Interviewer: The target is an Hpt domain-containing protein from Tropicimonas isoalkanivorans.

Target sequence: MTVSAILSLKYSDSIGLDADVLEALYDQLGPFSADTIVSGAVEELAVRLSDIAPLYRAGRMTDLARLAQSMVAISTQIGLRTLARVAEDVCHCATAEDGTALAATLCRLERIGDRSLTAIWDLQDITV

Starting minibinder: SSEENYELAEKVILELIEASTDPKVIKGLKGLLSWLRSRYAEGDILTEDDVKEVSQAAYGAVQ

Predicted structure:
Amino acid sequence: MTVSAILSLKYSDSIGLDADVLEALYDQLGPFSADTIVSGAVEELAVRLSDIAPLYRAGRMTDLARLAQSMVAISTQIGLRTLARVAEDVCHCATAEDGTALAATLCRLERIGDRSLTAIWDLQDITV
Amino acid sequence: SSEENYELAEKVILELIEASTDPKVIKGLKGLLSWLRSRYAEGDILTEDDVKEVSQAAYGAVQ
């Protein structure tokens, strides 16, 4: 295990990164194509994270649920297990209009989302 | 530990349910409790940051 890999594990420990998913992606596509897929997914997740608060403030629960559902798919694609689960919870709470649980799970989504994107970005930066 | 964090979060929610008389607040707190218990049943790790956010949501429901 390289020094870079150790640092990445330290920073991503709380995000539930599924290394097998990432390894499979890199094995199948090679480093350039896999990096492109991962970078695109990170960008799409970042856009969606920035849209959470406006949709929540507008009371647009159906749109918020749809946003969260797309984040589940994107997160799963690149092995962000914890982010995918938290996004599933947001989707469920928004659909059920469970405002108290939604408040808690939205906070978790934003925190875990930021940490997950930072960890992936740092991992790519180290390996480049 | 994650087990202790679940116990802390559950305690906060249950105490607020017992203290509340507003049915709408109680319904919201019970929803939060159900979510917490489902995360525990699925073996999800609950961190100290999670406890803070759950507690903030619970207290916000009674405001």
């Amino acid at each position: 295990m390289t020094v870079s890999a150790i640092l990445s594990l330290k920073y991503s420990d709380s995000i539930g990164l599924d290394a097998d998913v990432l390894e499979a992606l890199y094995d199948q596509l090679g480093p350039f194509s896999a990096d492109t897929i991962v970078s695109g997914a990170v960008e799409e997740l970042a856009v969606r994270l920035s849209d959470i608060a406006p949709l929540y403030r507008a009371g647009r629960m159906t749109d918020l649920a749809r946003l969260a559902q797309s984040m589940v798919a994107i997160s799963t694609q690149i092995g962000l297990r914890t982010l995918a689960r938290v996004a599933e919870d947001v989707c469920h709470c928004a659909t059920a209009e469970d405002g108290t649980a939604l408040a808690a799970t939205l906070c978790r989504l934003e925190r875990i989302g930021d940490r997950s994107l930072t960890a992936i970005w740092d991992l790519q930066d180290i390996t480049v | 530990s994650s087990e202790e964090n679940y116990e802390l979060a559950e305690k906060v929610i249950l105490e607020l349910i017992e203290a509340s008389t507003d049915p709408k607040v109680i319904k919201g707190l019970k929803g939060l409790l159900s979510w917490l218990r489902s995360r525990y049943a699925e073996g999800d790790i609950l961190t100290e940051d999670d406890v803070k956010e759950v507690s903030q949501a619970a207290y916000g429901a009674v405001q």

Designer: All structures and changes in binding discussed here are predictions, not measurements.

Interviewer: How does the first round go, with L32F/T47I in the binder?

Designer: It ranks far worse than the starting parent. Leu32, in helix 2, rests against target Thr100 and Ala101, while loop residue Thr47 grazes target Arg111. The variant has no reliable bound structure. Phenylalanine may be too bulky, but either mutation could be responsible.

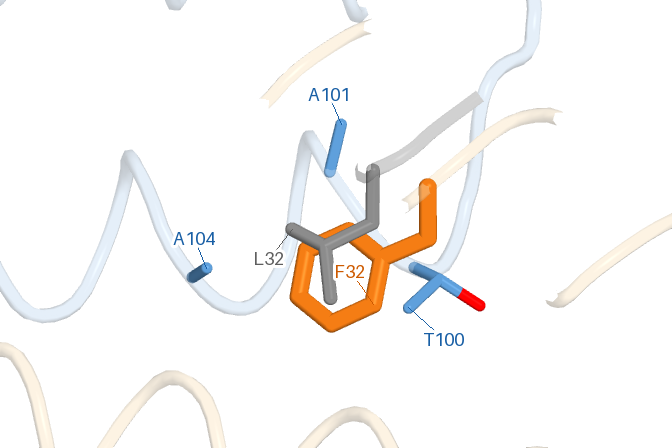
L32F beside Thr100, Ala101 and Ala104, with the old side chain gray, the new one orange and target residues blue. Here and below, any dashes link polar atoms that lie close in one sampled model; the discussion ignores those that don't recur across predictions.

Interviewer: What about T47D/Y59R?

Designer: The ranking is about level, so the parent stays. Asp47 gains salt bridges to target Arg111 and Arg115, and the binder's Ile45 backbone gains a hydrogen bond to target Arg108. Position 59, in helix 3, makes no lasting contact either way. The contacts don't explain the lack of improvement.

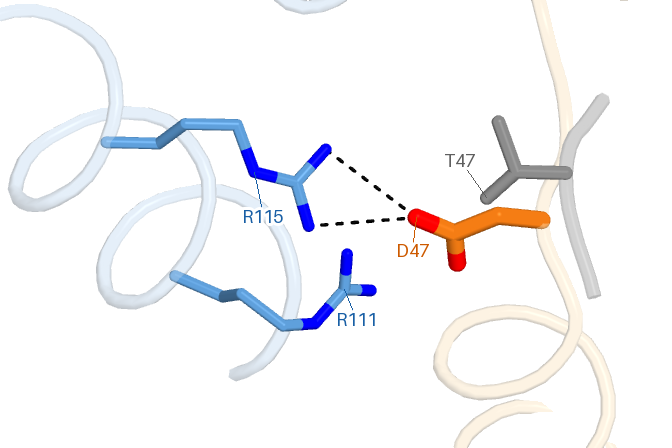
T47D with target Arg111 and Arg115.

Interviewer: And D44E/Q56K?

Designer: That pair ranks far worse. The parent's loop residue Asp44 forms a salt bridge with target Arg85, while Gln56, in helix 3, has no regular partner. The variant cannot be placed with confidence, leaving it unclear whether the longer acid or the added positive charge matters.

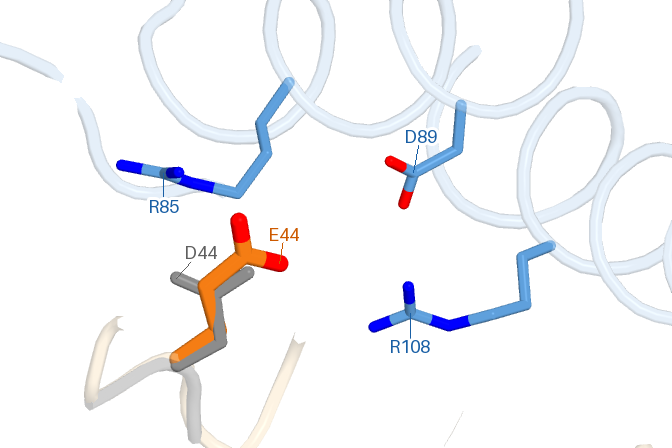
D44E overlaid on the parent's pose, near target Arg85, Asp89 and Arg108.

Interviewer: What does A57T do alone?

Designer: It ranks far worse. Ala57, in helix 3, sits against target Ala103 and Ala104, and with threonine no convincing complex emerges. Alanines let helices approach closely, so a branched, polar side chain probably doesn't fit.

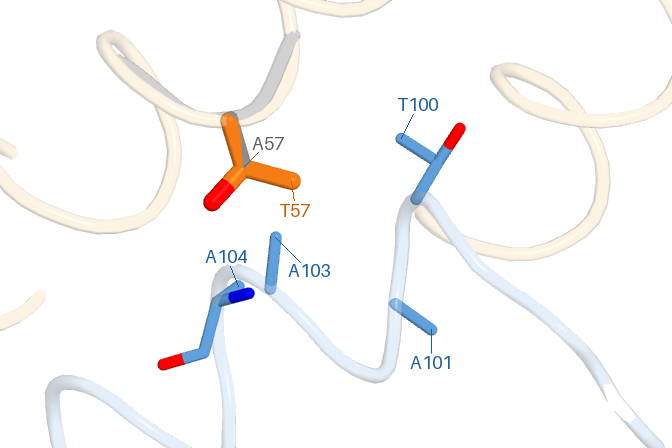
A57T overlaid on the parent's pose, near target Ala103 and Ala104.

Interviewer: How does E42D/D49E fare?

Designer: It ranks better and becomes the parent. In helix 2, shortening Glu42 removes its salt bridge to target Arg85. In helix 3, Glu49 still lies against target Arg111 and pairs with Arg115, but now forms a salt bridge with Arg111 too. The extra reach plausibly helps, though the mutations aren't separated.

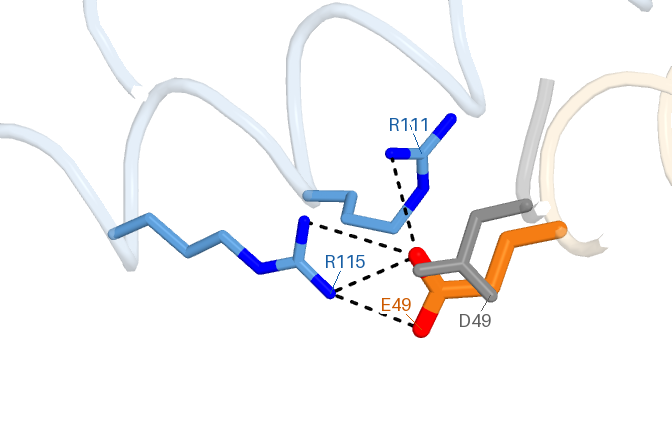
D49E with target Arg111 and Arg115.

Interviewer: What happens with L32Y?

Designer: The design ranks far worse. Leucine's fit against target Thr100 and Ala101 gives way to an uncertain binding arrangement. Both aromatic replacements now suggest that this spot has little room for a ring.

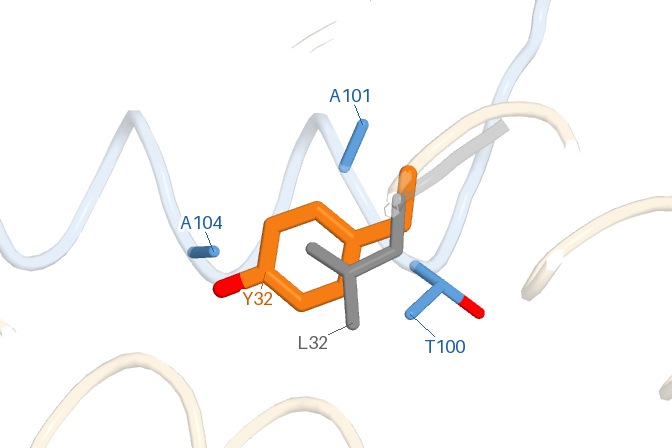
L32Y with target Thr100, Ala101 and Ala104.

Interviewer: And E49K?

Designer: Reversing that charge ranks far worse. Glu49 pairs with target Arg111 and Arg115, whereas the lysine variant has no dependable placement. Lysine probably turns attraction to those arginines into repulsion.

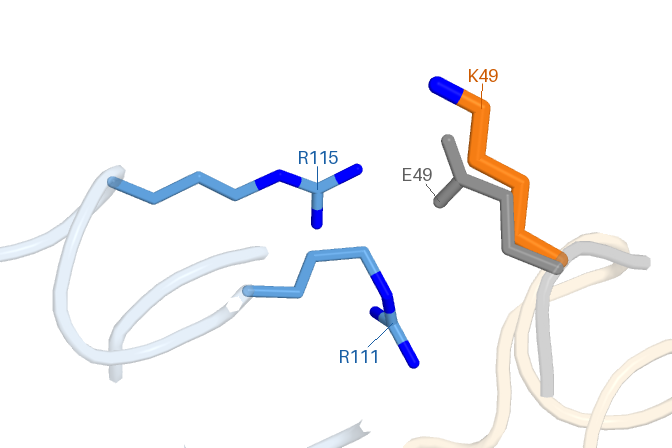
E49K with target Arg111 and Arg115.

Interviewer: Where does L8A/D42E land?

Designer: Roughly even with the parent, which is kept. Position 8, in helix 1, has no stable target contact before or after. Glu42 recovers the salt bridge to target Arg85, and binder Arg39 settles against target Asp89. Either these contacts add little, or the smaller Ala8 offsets them.

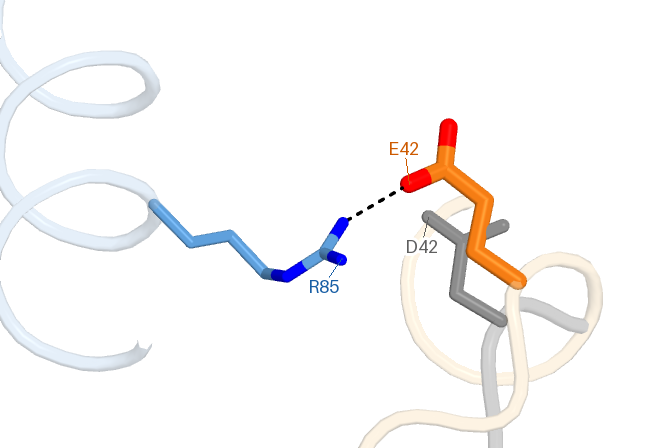
D42E with target Arg85.

Interviewer: What comes of R39L?

Designer: It ranks better and is carried forward. Arg39, in helix 2, pairs with target Asp89 but also sits near the positive target Arg85. Leucine only brushes those two and target Arg108, while binder Asp42 gains a salt bridge to Arg85. Relieving repulsion and allowing that neighboring pair seems to outweigh the lost bridge.

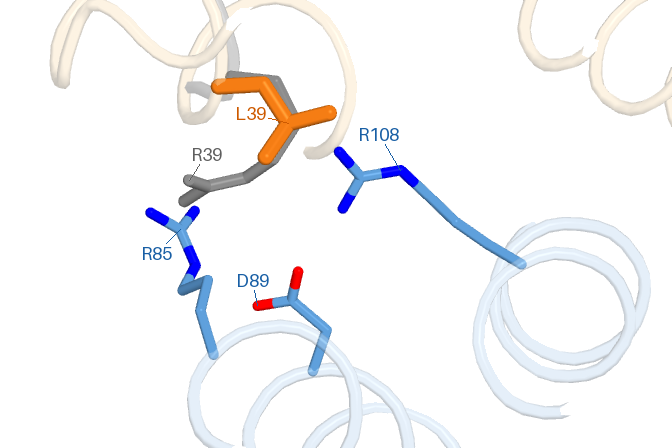
R39L with target Arg85, Asp89 and Arg108.

Interviewer: How about D42W/V54A?

Designer: Together they rank far worse. Trp42 loses the bridge to target Arg85 and finds no steady replacement. Position 54, in helix 3, skims target Ala104 either way. Binder Leu32 also loses target Ala101. Gains elsewhere evidently don't compensate: binder Trp35 meets target Ala104, and binder Leu39 and Asp44 engage target Arg108. Losing the acid may hurt, but so may shrinking Val54.

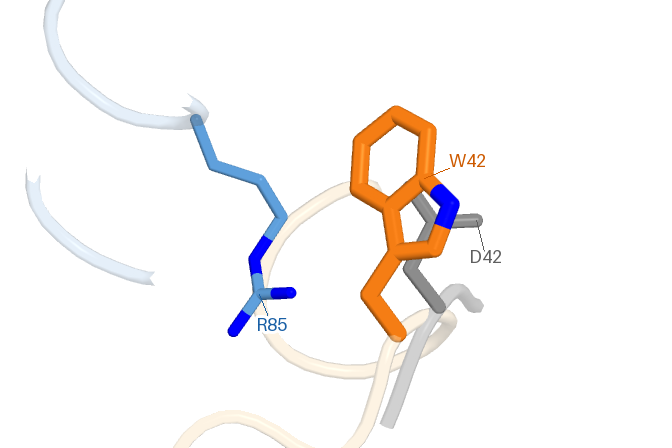
D42W with target Arg85.

Interviewer: What is the result for W35N?

Designer: It ranks far worse. Trp35, in helix 2, hydrogen-bonds to target Asp89 and lies against that residue, Thr105 and Arg108. Asparagine yields no trustworthy complex, presumably because it is too small to cover that surface, even though it can donate a hydrogen bond.

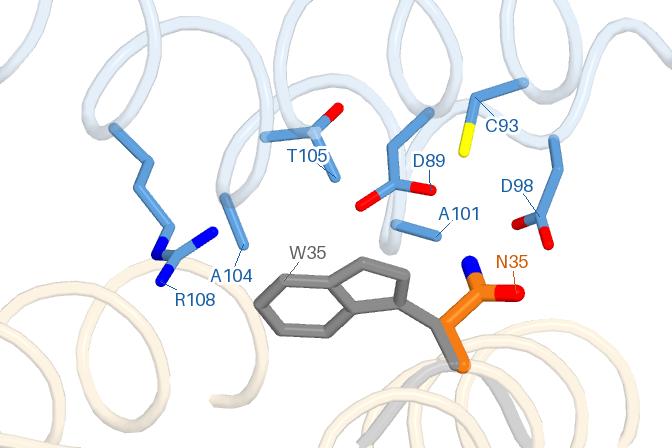
W35N overlaid on the parent's pose, near target Asp89, Thr105 and Arg108.

Interviewer: And G28N/L39R?

Designer: This ranks far worse. Gly28, in helix 2, lightly touches target Asp98 and Thr100, and Leu39 skirts target Arg85, Asp89 and Arg108. The variant's placement is unresolved. Since it differs from the round-five design only by Asn28, crowding where glycine sat is a likely cause.

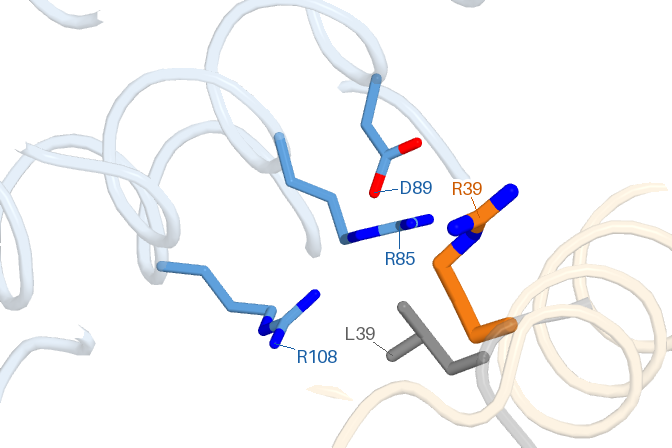
L39R with target Arg85, Asp89 and Arg108.

Interviewer: What does L39F give?

Designer: A design that ranks far worse. Phenylalanine presses against target Arg108, which leucine only grazes, and binder Asp42 adds packing against target Arg85. These added contacts don't account for the drop; perhaps the rigid ring sits awkwardly among the charged side chains.

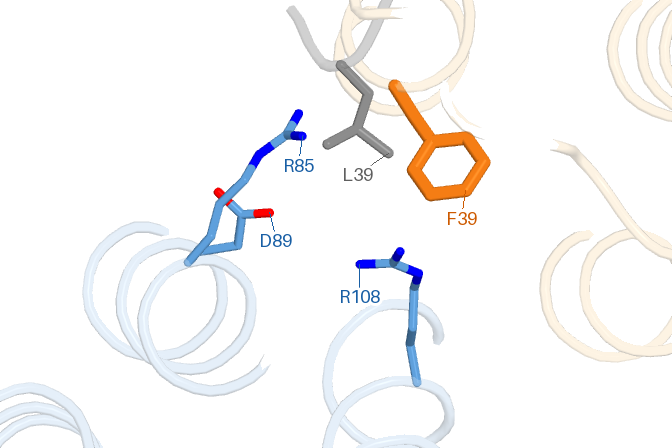
L39F with target Arg85, Asp89 and Arg108.

Interviewer: How does D44E/T47V compare?

Designer: It ranks better, making it the new parent. Glu44 exchanges aspartate's bridge to target Arg85 for glancing contacts with target Thr82, Arg85 and Arg108. Val47, like threonine, hardly reaches target Arg111. Binder Trp35 gains packing against target Ala104, so the altered loop may seat helix 2 better, though neither mutation can take sole credit. Glu44 is tolerated here, which casts suspicion on Q56K in round three, albeit in a different parent.

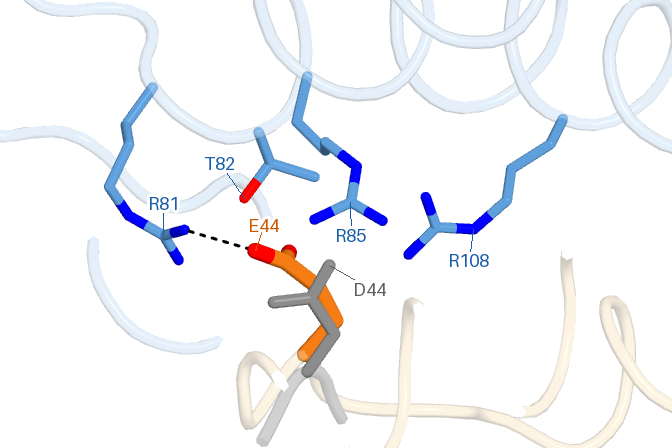
D44E with target Thr82, Arg85 and Arg108.

Interviewer: What about D42W by itself?

Designer: It ranks worse. The salt bridge to target Arg85 becomes a packing contact, while binder Glu44 picks up a bridge to target Arg108. This suggests that Arg85 is better served by an acid at position 42 than by a large ring.

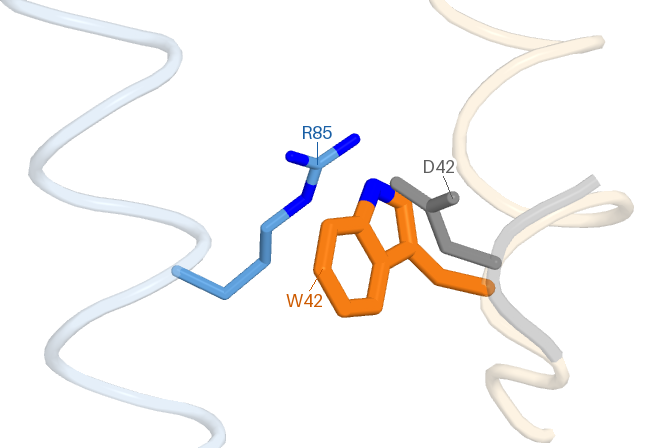
D42W with target Arg85.

Interviewer: And L39R/E49D?

Designer: Restoring those starting residues ranks worse. Arg39 again pairs with target Asp89, close to the like charge of target Arg85. Asp49 keeps glutamate's contacts with target Arg111 and Arg115. Binder Glu44 and Asp50 gain contacts with target Arg108, but Glu44 also approaches the negative Asp89. Binder Trp35 loses target Ala104, and binder Ser38 loses a hydrogen bond to Arg85. Disruption around position 39 is plausible, though E49D may contribute.

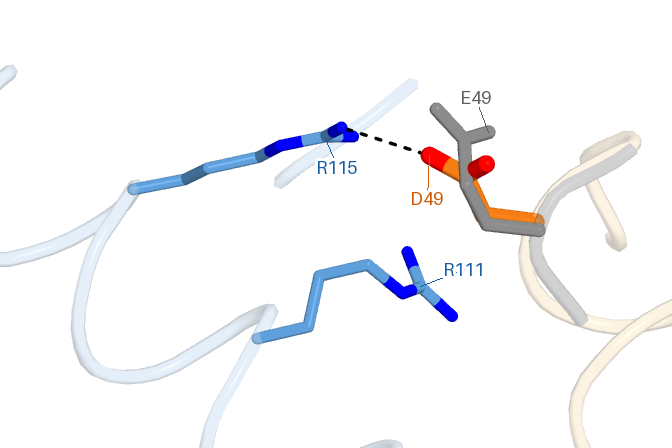
E49D with target Arg111 and Arg115.

Interviewer: Where does L39E fall?

Designer: It ranks far worse than the parent. Leucine sits lightly among target Arg85, Asp89 and Arg108, and glutamate leaves no credible bound arrangement. Despite the two arginines, an acid here may be repelled by Asp89 and the binder's own nearby acids.

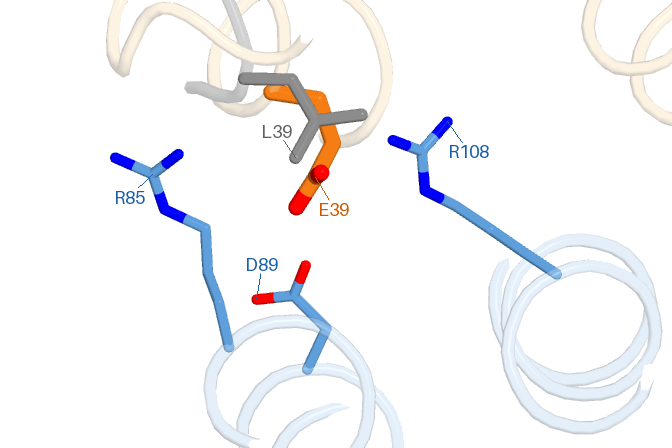
L39E with target Arg85, Asp89 and Arg108.

Interviewer: What happens with D42K/E44Q?

Designer: The pair ranks far worse. Position 42 switches its salt bridge from target Arg85 to Asp89. Gln44 goes beyond glutamate's faint contacts, leaning on Arg85 and hydrogen-bonding to target Arg108, but binder Ser38 loses its bond to Arg85. Removing two acids beside an arginine-rich surface probably costs more than the new contacts return.

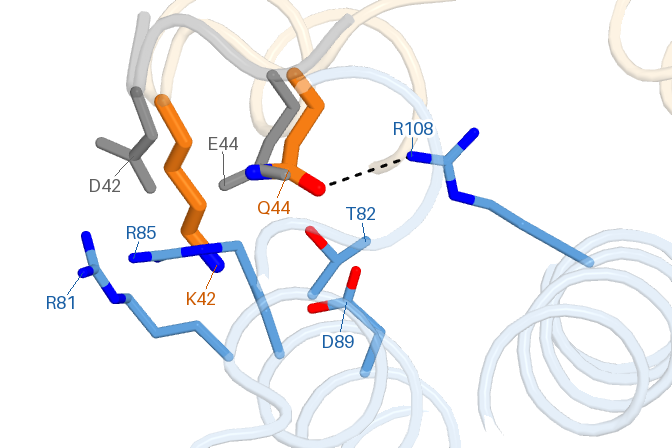
D42K/E44Q with target Arg85, Asp89 and Arg108.

Interviewer: Which design is best overall?

Designer: The parent from round fourteen, carrying R39L/E42D/D44E/T47V/D49E. It ranks far better than the start in predicted binding, and its interface is modelled with confidence.

Final sequence: SSEENYELAEKVILELIEASTDPKVIKGLKGLLSWLRSLYADGEILVEEDVKEVSQAAYGAVQ

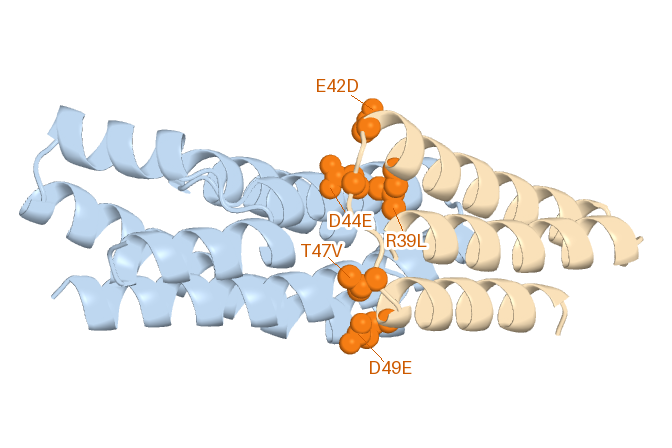
The final complex, with the target pale blue, the binder pale orange and side chains that differ from the start as orange spheres.

Interviewer: So what does this target want from a binder?

Designer: The predictions favor acids facing its arginines. Binder Asp42 pairs with target Arg85, Glu49 with target Arg115, Asp50 with target Arg108 and Arg111, and Glu53 with target Arg111. The binder's Ser38 and Ile45 backbone add hydrogen bonds to Arg85 and Arg108, respectively. Positions 38, 45, 50 and 53 are never varied, so their roles rest on modelled contacts alone.

For packing, they favor tryptophan at binder position 35, spanning target Asp89, Ala104, Thr105 and Arg108. Nearby, smaller side chains seem to suit: binder Leu32 and Ala61 against target Thr100, Ala57 against target Ala104, and glycine at 28. At binder position 39, where opposite target charges meet, neutral leucine does best among the residues tried.

They argue against aromatic rings at binder positions 32, 39 and 42, either charge at 39, lysine at 49, a small replacement for Trp35, and extra bulk at 28 or 57. An added salt bridge or packing contact does not by itself mean better predicted binding.